Client: The target is the heme-binding protein from Pedobacter: MKIKYPLCLLFLISLNNLIVAQVKTANIKHHENPVLPIDLYFTSNTQLTLKAAYTLTEIARNAAATLGKDVSIAILDQSGVTILISRGDGVGPHNTEAARRKAYTALSTKTATLALARKVREDHDSENLANLPELLLLGGGVPLWYENKVVGSIGVAGGGSVENDDKIAKAALDAISDINKNR

The starting antibody Fv is: VH: EVQLVESGPALVKPTQTLTLTCSFSGFSLSTPGVGVSWIRQPPGKALEWLALIMSLLFTDYITYSSSLKTRLTISKDTSKSQVVLTMTNMDPVDTATYYCARAVRDRPEDGIPLDLWGRGTLVTVSS VL: QPVLTQPPSASGTPGQRVTISCSGSSSDTEDVLVSWYQQVPGTAPKLLIYGNSKRASGVPDRFSGSKSATSASLAISGLQSEDEADYYCAAPLISGGFHYVFGGGTKLTVL

Folding the sequences together gives this model.
């Protein structure tokens, strides 16, 4: 009796340590197996911050006020998700939704919506863009460029014309570009 | 009482950097919608806008005359109640009276009035 | 760059009404909010009018401003000898970025 229990306990303890060591070794060997380099499966992206969205919004609102206008302004990230949307006092809900859709259109097409709308009117081969329900081909949407990538977008509505909305959006971009990078 | 006073050198040589200070009292640049603008006037000529710094809620709005943008830098020190303008590579054509003025936007329909002006400082650029 | 154009001079006699025009050079000047400044020779400019037609504090009601789509006007009624000064229109603009533009100025002479 005495020999049977002590030997079984020592064997079980040794087996448990061997199993833990094999599990740790298996995890290490699994990481060392031929796995494609991480840069083939994942990428790093520069993400627009909430602070940048507030800053862009405030500068765009200041530019709109220079024209005596209250506007709605939307800031989207590179995935088309809204970071910030704000409605100027008395701006209609249709203009606030239009601001988001203008930003979405500029992001998706990587093109300012004023230029895109003019191109679609003048080019039969691109007329099908006007039929996509998610796009709004009205000036006031502008993509945000950083290091040759679109990292987000801004959309402006309620500036009194699509030309004004485009100017307001572009004025905001010039200011943040000056803050964030060497050009 | 609200006041602005310009200070800086009366004489600057060509190619030098001009530094002007606007010292003000009776208001704060920490208030959103309040700013300081720089304007110059060559002798016998029209007013020419140079720069604006305006406090916003989350940032400062800084902008320059497009023709002079590469030569101008505007900054503020709210704790000292000062705004500083620097202008590089001075030339005799830059001889002017330089003004600072308070810019206030209360409502969008007001525009950006320059509601209070300093008395100005003459800067002469010559060899 | 947008330009605001004023007549170089204007004149009137005491008690008259005088108007000074300010015309924009392009469509970028159609939606602007005009300010008017008075500059007595040898002194700093003083704000008279902002937001096209609002009087600054302490400005007599004989000074008035108006704006149409393409031009603005400063009117001085009941002209007085102390109104002899240079008058500037100005506006903030958004055209290829922010600009604050002054007109060329109008020298008003009181005869």
């Amino acid at each position: 009796m005495k020999i049977k229990y002590p030997l079984c306990l020592l064997f079980l303890i040794s087996l448990n340590n061997l199993i833990v060591a094999q599990v740790k070794t298996a995890n290490i060997k699994h990481h060392e197996n031929p796995v494609l380099p991480i840069d083939l499966y994942f990428t790093s992206n520069t993400q627009l911050t909430l602070k940048a969205a507030y800053t862009l919004t405030e500068i765009a609102r200041n530019a709109a006020a220079t024209l005596g206008k209250d506007v709605s302004i939307a800031i989207l990230d590179q995935s088309g998700v809204t970071i910030l949307i704000s409605r100027g006092d008395g701006v209609g809900p249709h203009n606030t939704e239009a601001a988001r859709r203008k930003a979405y259109t500029a992001l998706s097409t990587k093109t300012a919506t004023l230029a895109l709308a003019r191109k679609v009117r003048e080019d039969h081969d691109s007329e099908n863009l006007a039929n996509l329900p998610e796009l709004l081909l009205l000036g006031g949407g502008v993509p945000l460029w950083y290091e040759n990538k679109v990292v987000g977008s801004i959309g402006v509505a309620g500036g009194g014309s699509v030309e004004n909305d485009d100017k307001i959006a572009k004025a905001a971009l010039d200011a943040i570009s000056d803050i964030n990078k060497n050009r | 009482e609200v006041q602005l006073v310009e200070s800086g050198p009366a004489l600057v040589k060509p190619t030098q950097t001009l530094t002007l200070t606007c010292s003000f009292s009776g208001f704060s640049l920490s208030t959103p919608g309040v700013g300081v603008s720089w304007i110059r006037q060559p002798p016998g000529k029209a007013l020419e806008w140079l720069a604006l710094i305006m406090s916003l809620l989350f940032t400062d709005y800084i902008t320059y005359s497009s023709s002079l943008k590469t030569r101008l830098t505007i900054s503020k020190d709210t704790s000292k109640s000062q705004v500083v303008l620097t202008m590089t590579n001075m030339d005799p054509v830059d001889t002017a009276t330089y003004y600072c003025a308070r810019a206030v936007r209360d409502r969008p329909e007001d525009g950006i009035p320059l509601d209070l002006w300093g008395r100005g400082t003459l800067v002469t650029v010559s060899s | 760059q947008p330009v605001l154009t004023q007549p170089p001079s204007a004149s009137g006699t005491p008690g008259q009404r005088v108007t000074i025009s300010c015309s924009g050079s392009s469509s970028d000047t159609e939606d602007v909010l005009v300010s008017w400044y008075q500059q007595v020779p040898g002194t700093a400019p003083k704000l008279l009018i902002y937001g096209n037609s609002k009087r600054a504090s302490g400005v007599p009601d004989r000074f008035s401003g108006s704006k149409s789509a393409t031009s603005a006007s400063l009117a001085i009624s009941g002209l007085q000898s102390e109104d002899e000064a240079d008058y500037y229109c100005a506006a903030p603009l958004i055209s290829g970025g922010f600009h604050y533009v002054f007109g060329g100025g109008t020298k008003l002479t009181v005869l």

Consultant: All structures and binding effects here are computational predictions, not experimental measurements.

Client: Numbering each chain sequentially, with H: for heavy, L: for light and no prefix for the target, is predicted binding diminished in H:L56N/L:D28P?

Consultant: Yes, greatly. In the parent, H:Leu56 in CDR-H2 rests against Glu58 and Ile59, while L:Asp28 in CDR-L1 forms a salt bridge with Lys167. Asparagine is less hydrophobic and proline has no charge, so either could be responsible. The variant has no reliable pose from which to read new contacts.

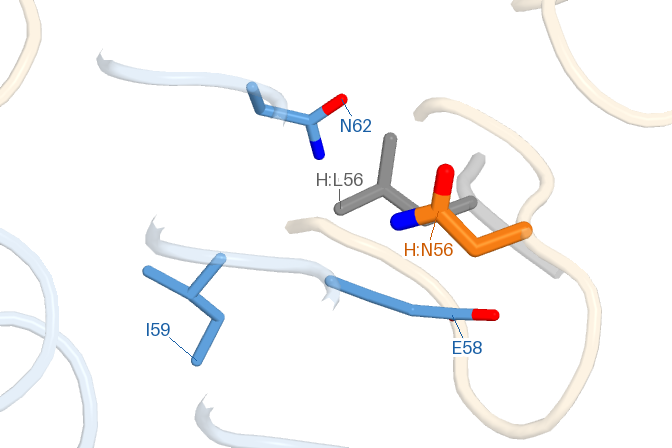
H:L56N near Glu58, Ile59 and Asn62, with the old side chain gray, the new one orange and target residues blue. The close-ups each come from a single predicted structure, whose polar contacts are dashed; some don't hold up in repeat predictions, and the text doesn't count them.

Client: Is H:R105K/L:I94F expected to increase affinity?

Consultant: No, a large decrease is expected. H:Arg105 in CDR-H3 hydrogen-bonds to Asn62 and Thr66 and lies against Ala65. Lysine keeps the charge but offers fewer hydrogen-bond donors. L:Ile94 in CDR-L3 nestles among Ala63, Thr66, Leu67 and Lys167, where a rigid ring may not fit. The variant's position is uncertain.

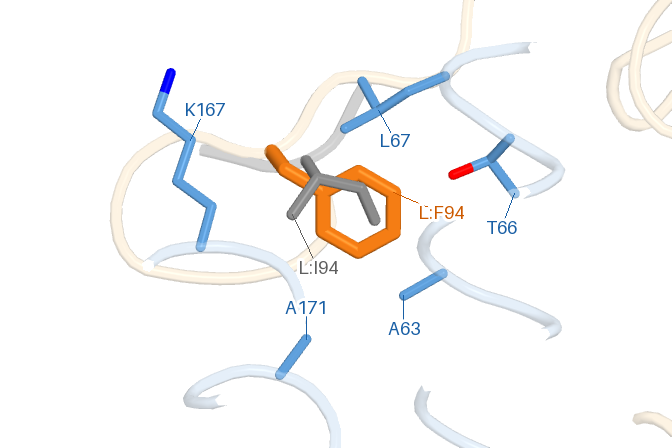
L:I94F with Ala63, Thr66, Leu67, Lys167 and Ala171.

Client: Does the modelled binder attach better after H:L56Y/L:P92S?

Consultant: No, far less well, with no dependable placement. Tyrosine may crowd the spot beside Glu58 and Ile59, while serine offers less nonpolar surface where L:Pro92, in CDR-L3, meets Thr66.

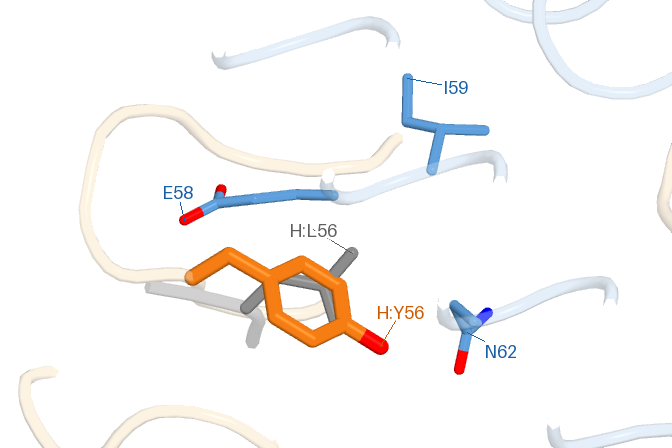
H:L56Y beside Glu58, Ile59 and Asn62.

Client: Does H:F58K/H:R105Y diminish predicted binding?

Consultant: Yes, sharply. H:Phe58 in CDR-H2 leans on Tyr54 and Glu58, and its backbone hydrogen-bonds to Glu58. Lysine might seem suited to that acid, but it sacrifices the ring, and tyrosine probably cannot reproduce H:Arg105's hydrogen bonds. No trustworthy complex emerges.

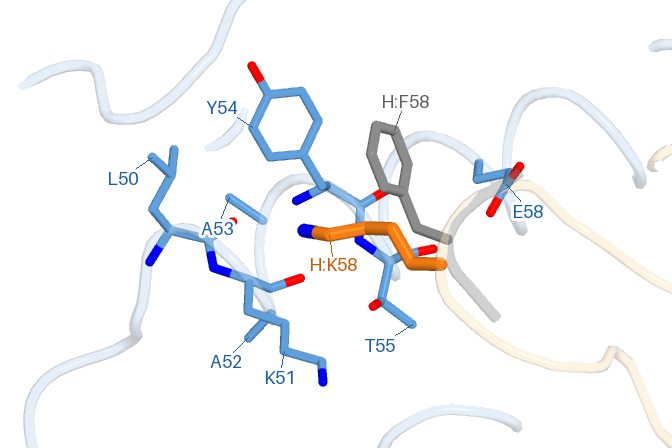
H:F58K laid onto the parent's pose, near Lys51, Tyr54, Thr55 and Glu58.

Client: Should we expect higher affinity from H:L56H/H:L57Y?

Consultant: No, much lower, and the binding geometry is unresolved. Histidine puts a polar ring where leucine meets Ile59. H:Leu57 bonds to Glu58 through its backbone, which tyrosine retains, so any harm there may come from bulk or altered loop shape.

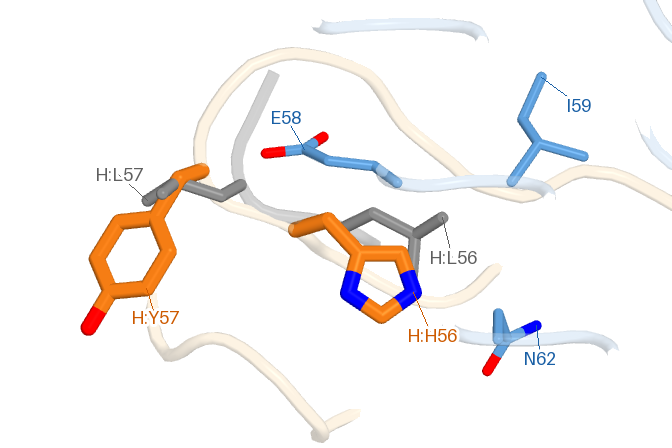
H:L56H/H:L57Y near Glu58, Ile59 and Asn62.

Client: With H:L56R/H:T59D, is attachment predicted to improve?

Consultant: No, it worsens greatly. H:Thr59 in CDR-H2 touches Thr55 and donates a backbone hydrogen bond to Glu58, which could repel an aspartate. Arginine could in principle pair with Glu58, but it replaces leucine's compact packing, and no convincing pose supports that pairing.

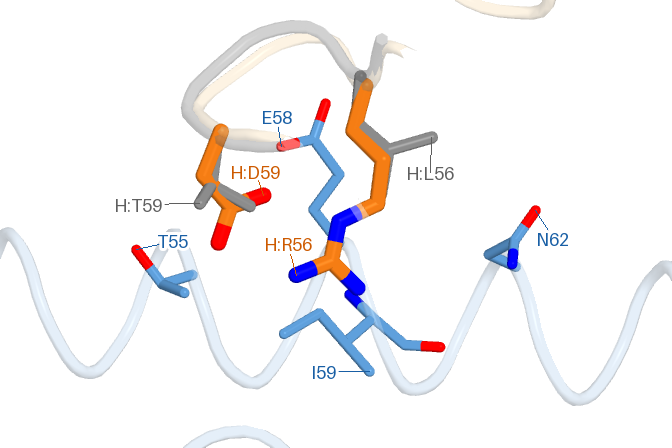
H:L56R/H:T59D laid onto the parent's pose, with Thr55, Glu58, Ile59 and Asn62.

Client: Is computed binding diminished in H:L56D/L:P92R?

Consultant: Yes, severely, and the new contacts cannot be established. Aspartate would bring negative charge beside Glu58, and arginine puts a long, charged side chain where proline sits against Thr66. Both plausibly disrupt the packing.

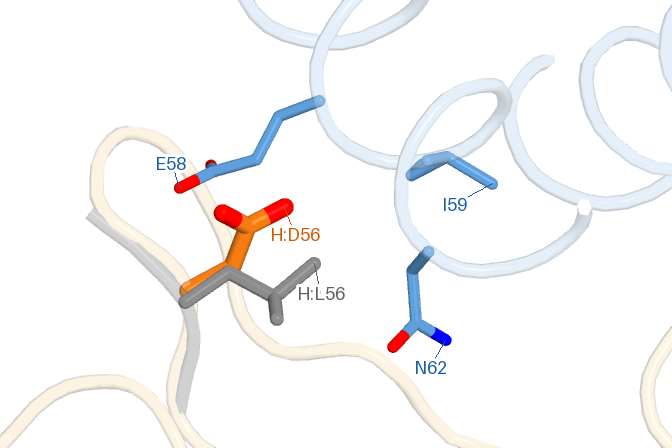
H:L56D laid onto the parent's pose, beside Glu58, Ile59 and Asn62.

Client: Is an affinity gain expected from H:L56F/L:P92S?

Consultant: No, a large loss, without a credible pose. Phenylalanine preserves hydrophobicity beside Ile59, so shape may matter too. However, L:P92S also accompanies the earlier tyrosine, and its effect at Thr66 could explain both results.

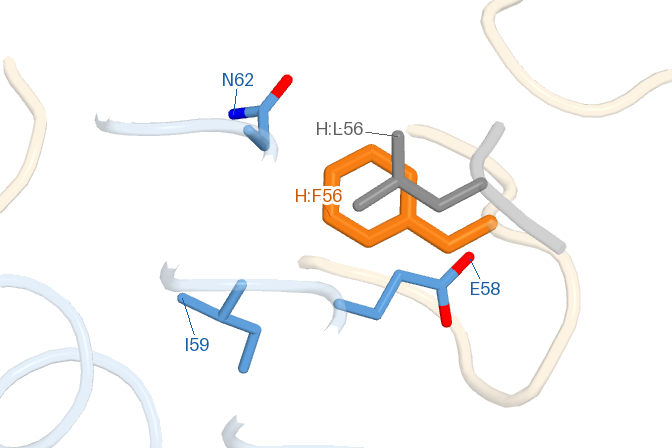
H:L56F near Glu58, Ile59 and Asn62.

Client: Does the modelled binder attach better after H:V34L/L:P92L?

Consultant: Yes, far better, and this variant becomes the parent. Position H:34 in CDR-H1 has no persistent target contact before or after. L:Leu92 meets Thr66 as proline does, perhaps with a more adaptable nonpolar surface.

The pose also shifts. H:Leu57 gains contact with Tyr54, H:Phe58 with Lys51, and H:Pro108 with Asp70. H:Phe58 loses its packing and hydrogen bond with Glu58, and H:Thr59 loosens from Thr55. The benefit may lie in this reseating, but neither substitution can be credited alone.

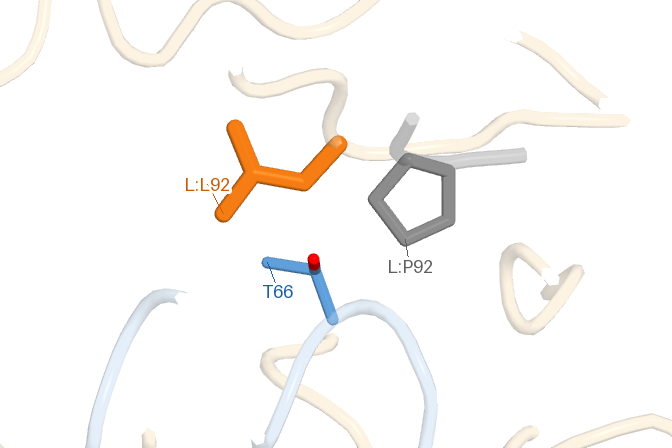
L:P92L beside Thr66.

Client: Against this parent, does H:T59I/H:P108K diminish predicted binding?

Consultant: Yes, greatly. H:Thr59 only grazes Thr55 and Ile179, and H:Pro108 in CDR-H3 rests on Asp70. Better packing from isoleucine and a salt bridge from lysine are conceivable, but no reliable pose shows either. Losing proline may relax a useful loop shape.

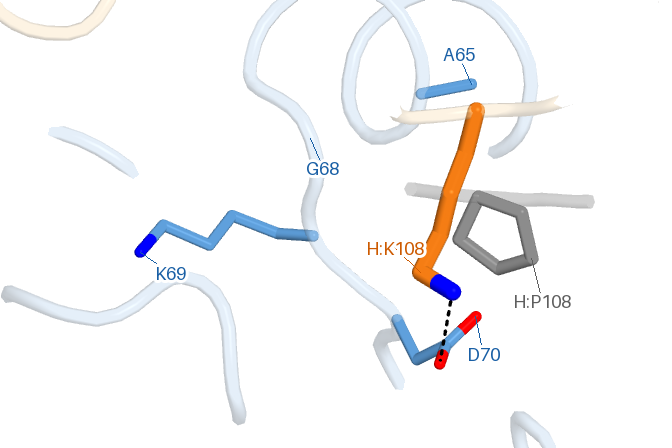
H:P108K with Ala65, Gly68, Lys69 and Asp70.

Client: Is H:F58Y/H:I112P expected to raise affinity?

Consultant: No, a steep drop is expected, with the placement uncertain. Tyrosine adds just a hydroxyl to the ring lying against Lys51 and Tyr54. H:Ile112 in CDR-H3 covers Asn62 and Ala65, and proline could both reduce that contact and distort the loop. Their effects cannot be separated.

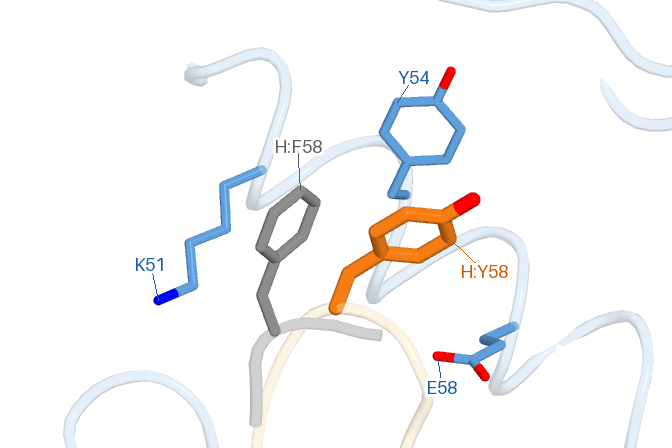
H:F58Y near Lys51, Tyr54 and Glu58.

Client: After L:E30A/L:L33A, is the binder predicted to attach better?

Consultant: No, much less well, and it finds no convincing orientation. In CDR-L1, L:Glu30 merely brushes Leu67, whereas L:Leu33 presses against Leu67 and Gly68 and forms a backbone-to-backbone hydrogen bond with Thr66. Alanine could keep that bond but loses most of the side chain, making L:L33A the likelier, though unproven, cause.

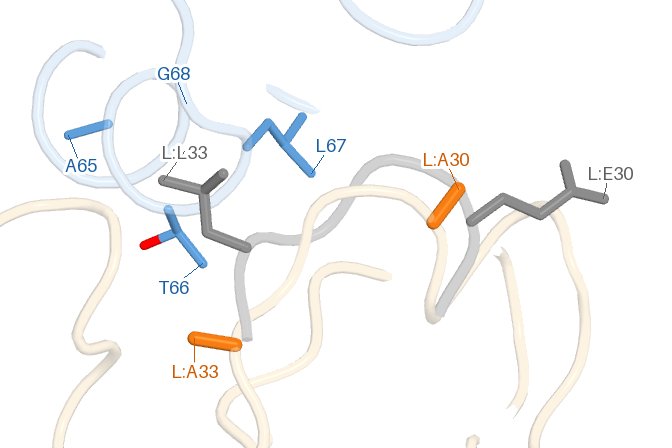
L:E30A/L:L33A with Ala65, Thr66, Leu67 and Gly68.

Client: Is modelled binding diminished in H:L56K/L:E30Y?

Consultant: Yes, drastically. Lysine trades leucine's branched packing on Glu58 and Ile59 for a flexible, charged chain, while tyrosine adds bulk near Leu67. The pose is too uncertain to show any compensating contact.

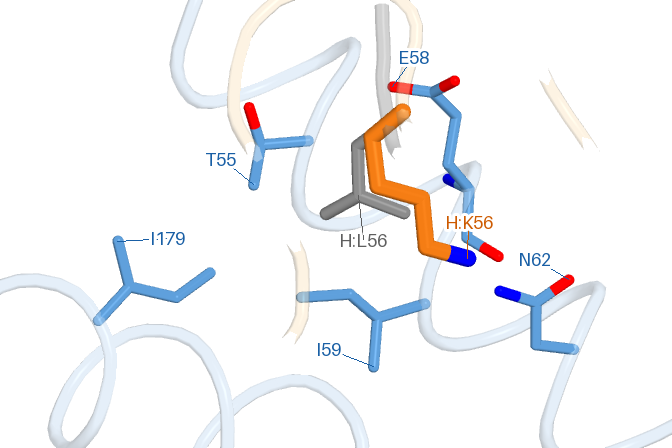
H:L56K laid onto the parent's pose, among Thr55, Glu58, Ile59, Asn62 and Ile179.

Client: Is H:G35I/H:S55T expected to increase affinity?

Consultant: Yes, an increase is expected, and both substitutions are kept. Neither H:35 in CDR-H1 nor H:55 in CDR-H2 steadily touches the target, before or after. H:Met54 gains packing on Asn62, while H:Leu57 leaves Tyr54 and L:Phe98 leaves Thr66. These contacts do not clearly explain the gain, though the beta-branched side chains may help brace the loops.

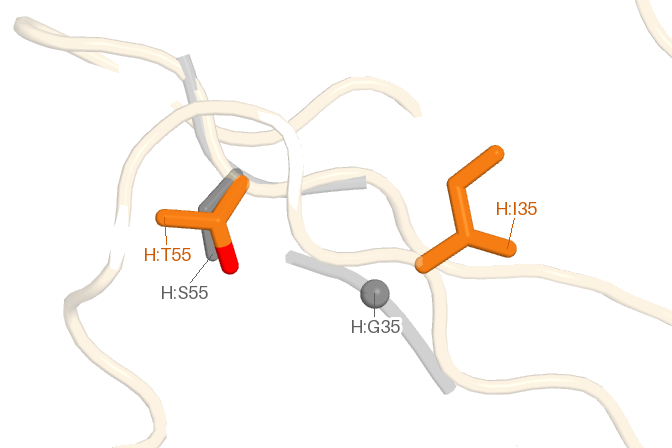
H:G35I/H:S55T, with no target residue close enough to be drawn.

Client: Which design is best overall?

Consultant: The one carrying H:V34L/H:G35I/H:S55T/L:P92L, which has a confidently modelled interface and is predicted to bind far better than the start: VH: EVQLVESGPALVKPTQTLTLTCSFSGFSLSTPGLIVSWIRQPPGKALEWLALIMTLLFTDYITYSSSLKTRLTISKDTSKSQVVLTMTNMDPVDTATYYCARAVRDRPEDGIPLDLWGRGTLVTVSS VL: QPVLTQPPSASGTPGQRVTISCSGSSSDTEDVLVSWYQQVPGTAPKLLIYGNSKRASGVPDRFSGSKSATSASLAISGLQSEDEADYYCAALLISGGFHYVFGGGTKLTVL

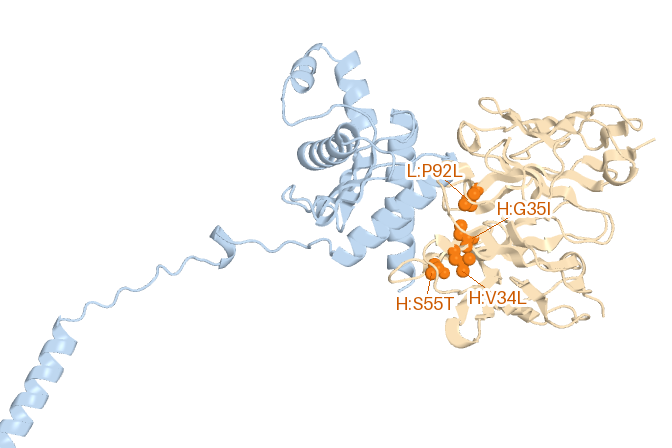
The final complex, with the target pale blue, the binder pale orange and side chains differing from the start as orange spheres.

Client: What does this target want from a binder?

Consultant: The predictions favor largely nonpolar packing along the helix from Lys51 to Leu67, secured by hydrogen bonds. That means leucine at H:56 against Glu58 and Ile59, phenylalanine at H:58 against Lys51 and Tyr54, and the H:Leu57 backbone bonded to Glu58. Around Asn62 and Ala65, they favor arginine at H:105 for hydrogen bonding and isoleucine at H:112 for packing, with H:Met54 and L:Phe98 also covering Asn62.

Thr66 and its neighbors suit aliphatic side chains: L:Val32, L:Leu33, L:Leu92 and L:Ile94. At the edges, H:Pro108 meets Lys69 and Asp70, and H:Tyr61 meets Ala175 and Ile179.

The predictions disfavor polar, charged or aromatic replacements at H:56, adding charge just because an opposite charge is nearby, and trimming L:Leu33. Every variant changes two positions, so these individual preferences remain inferences. Both predicted gains include modest additions of bulk at heavy-chain positions without steady target contact, so the residues supporting the loops deserve attention too.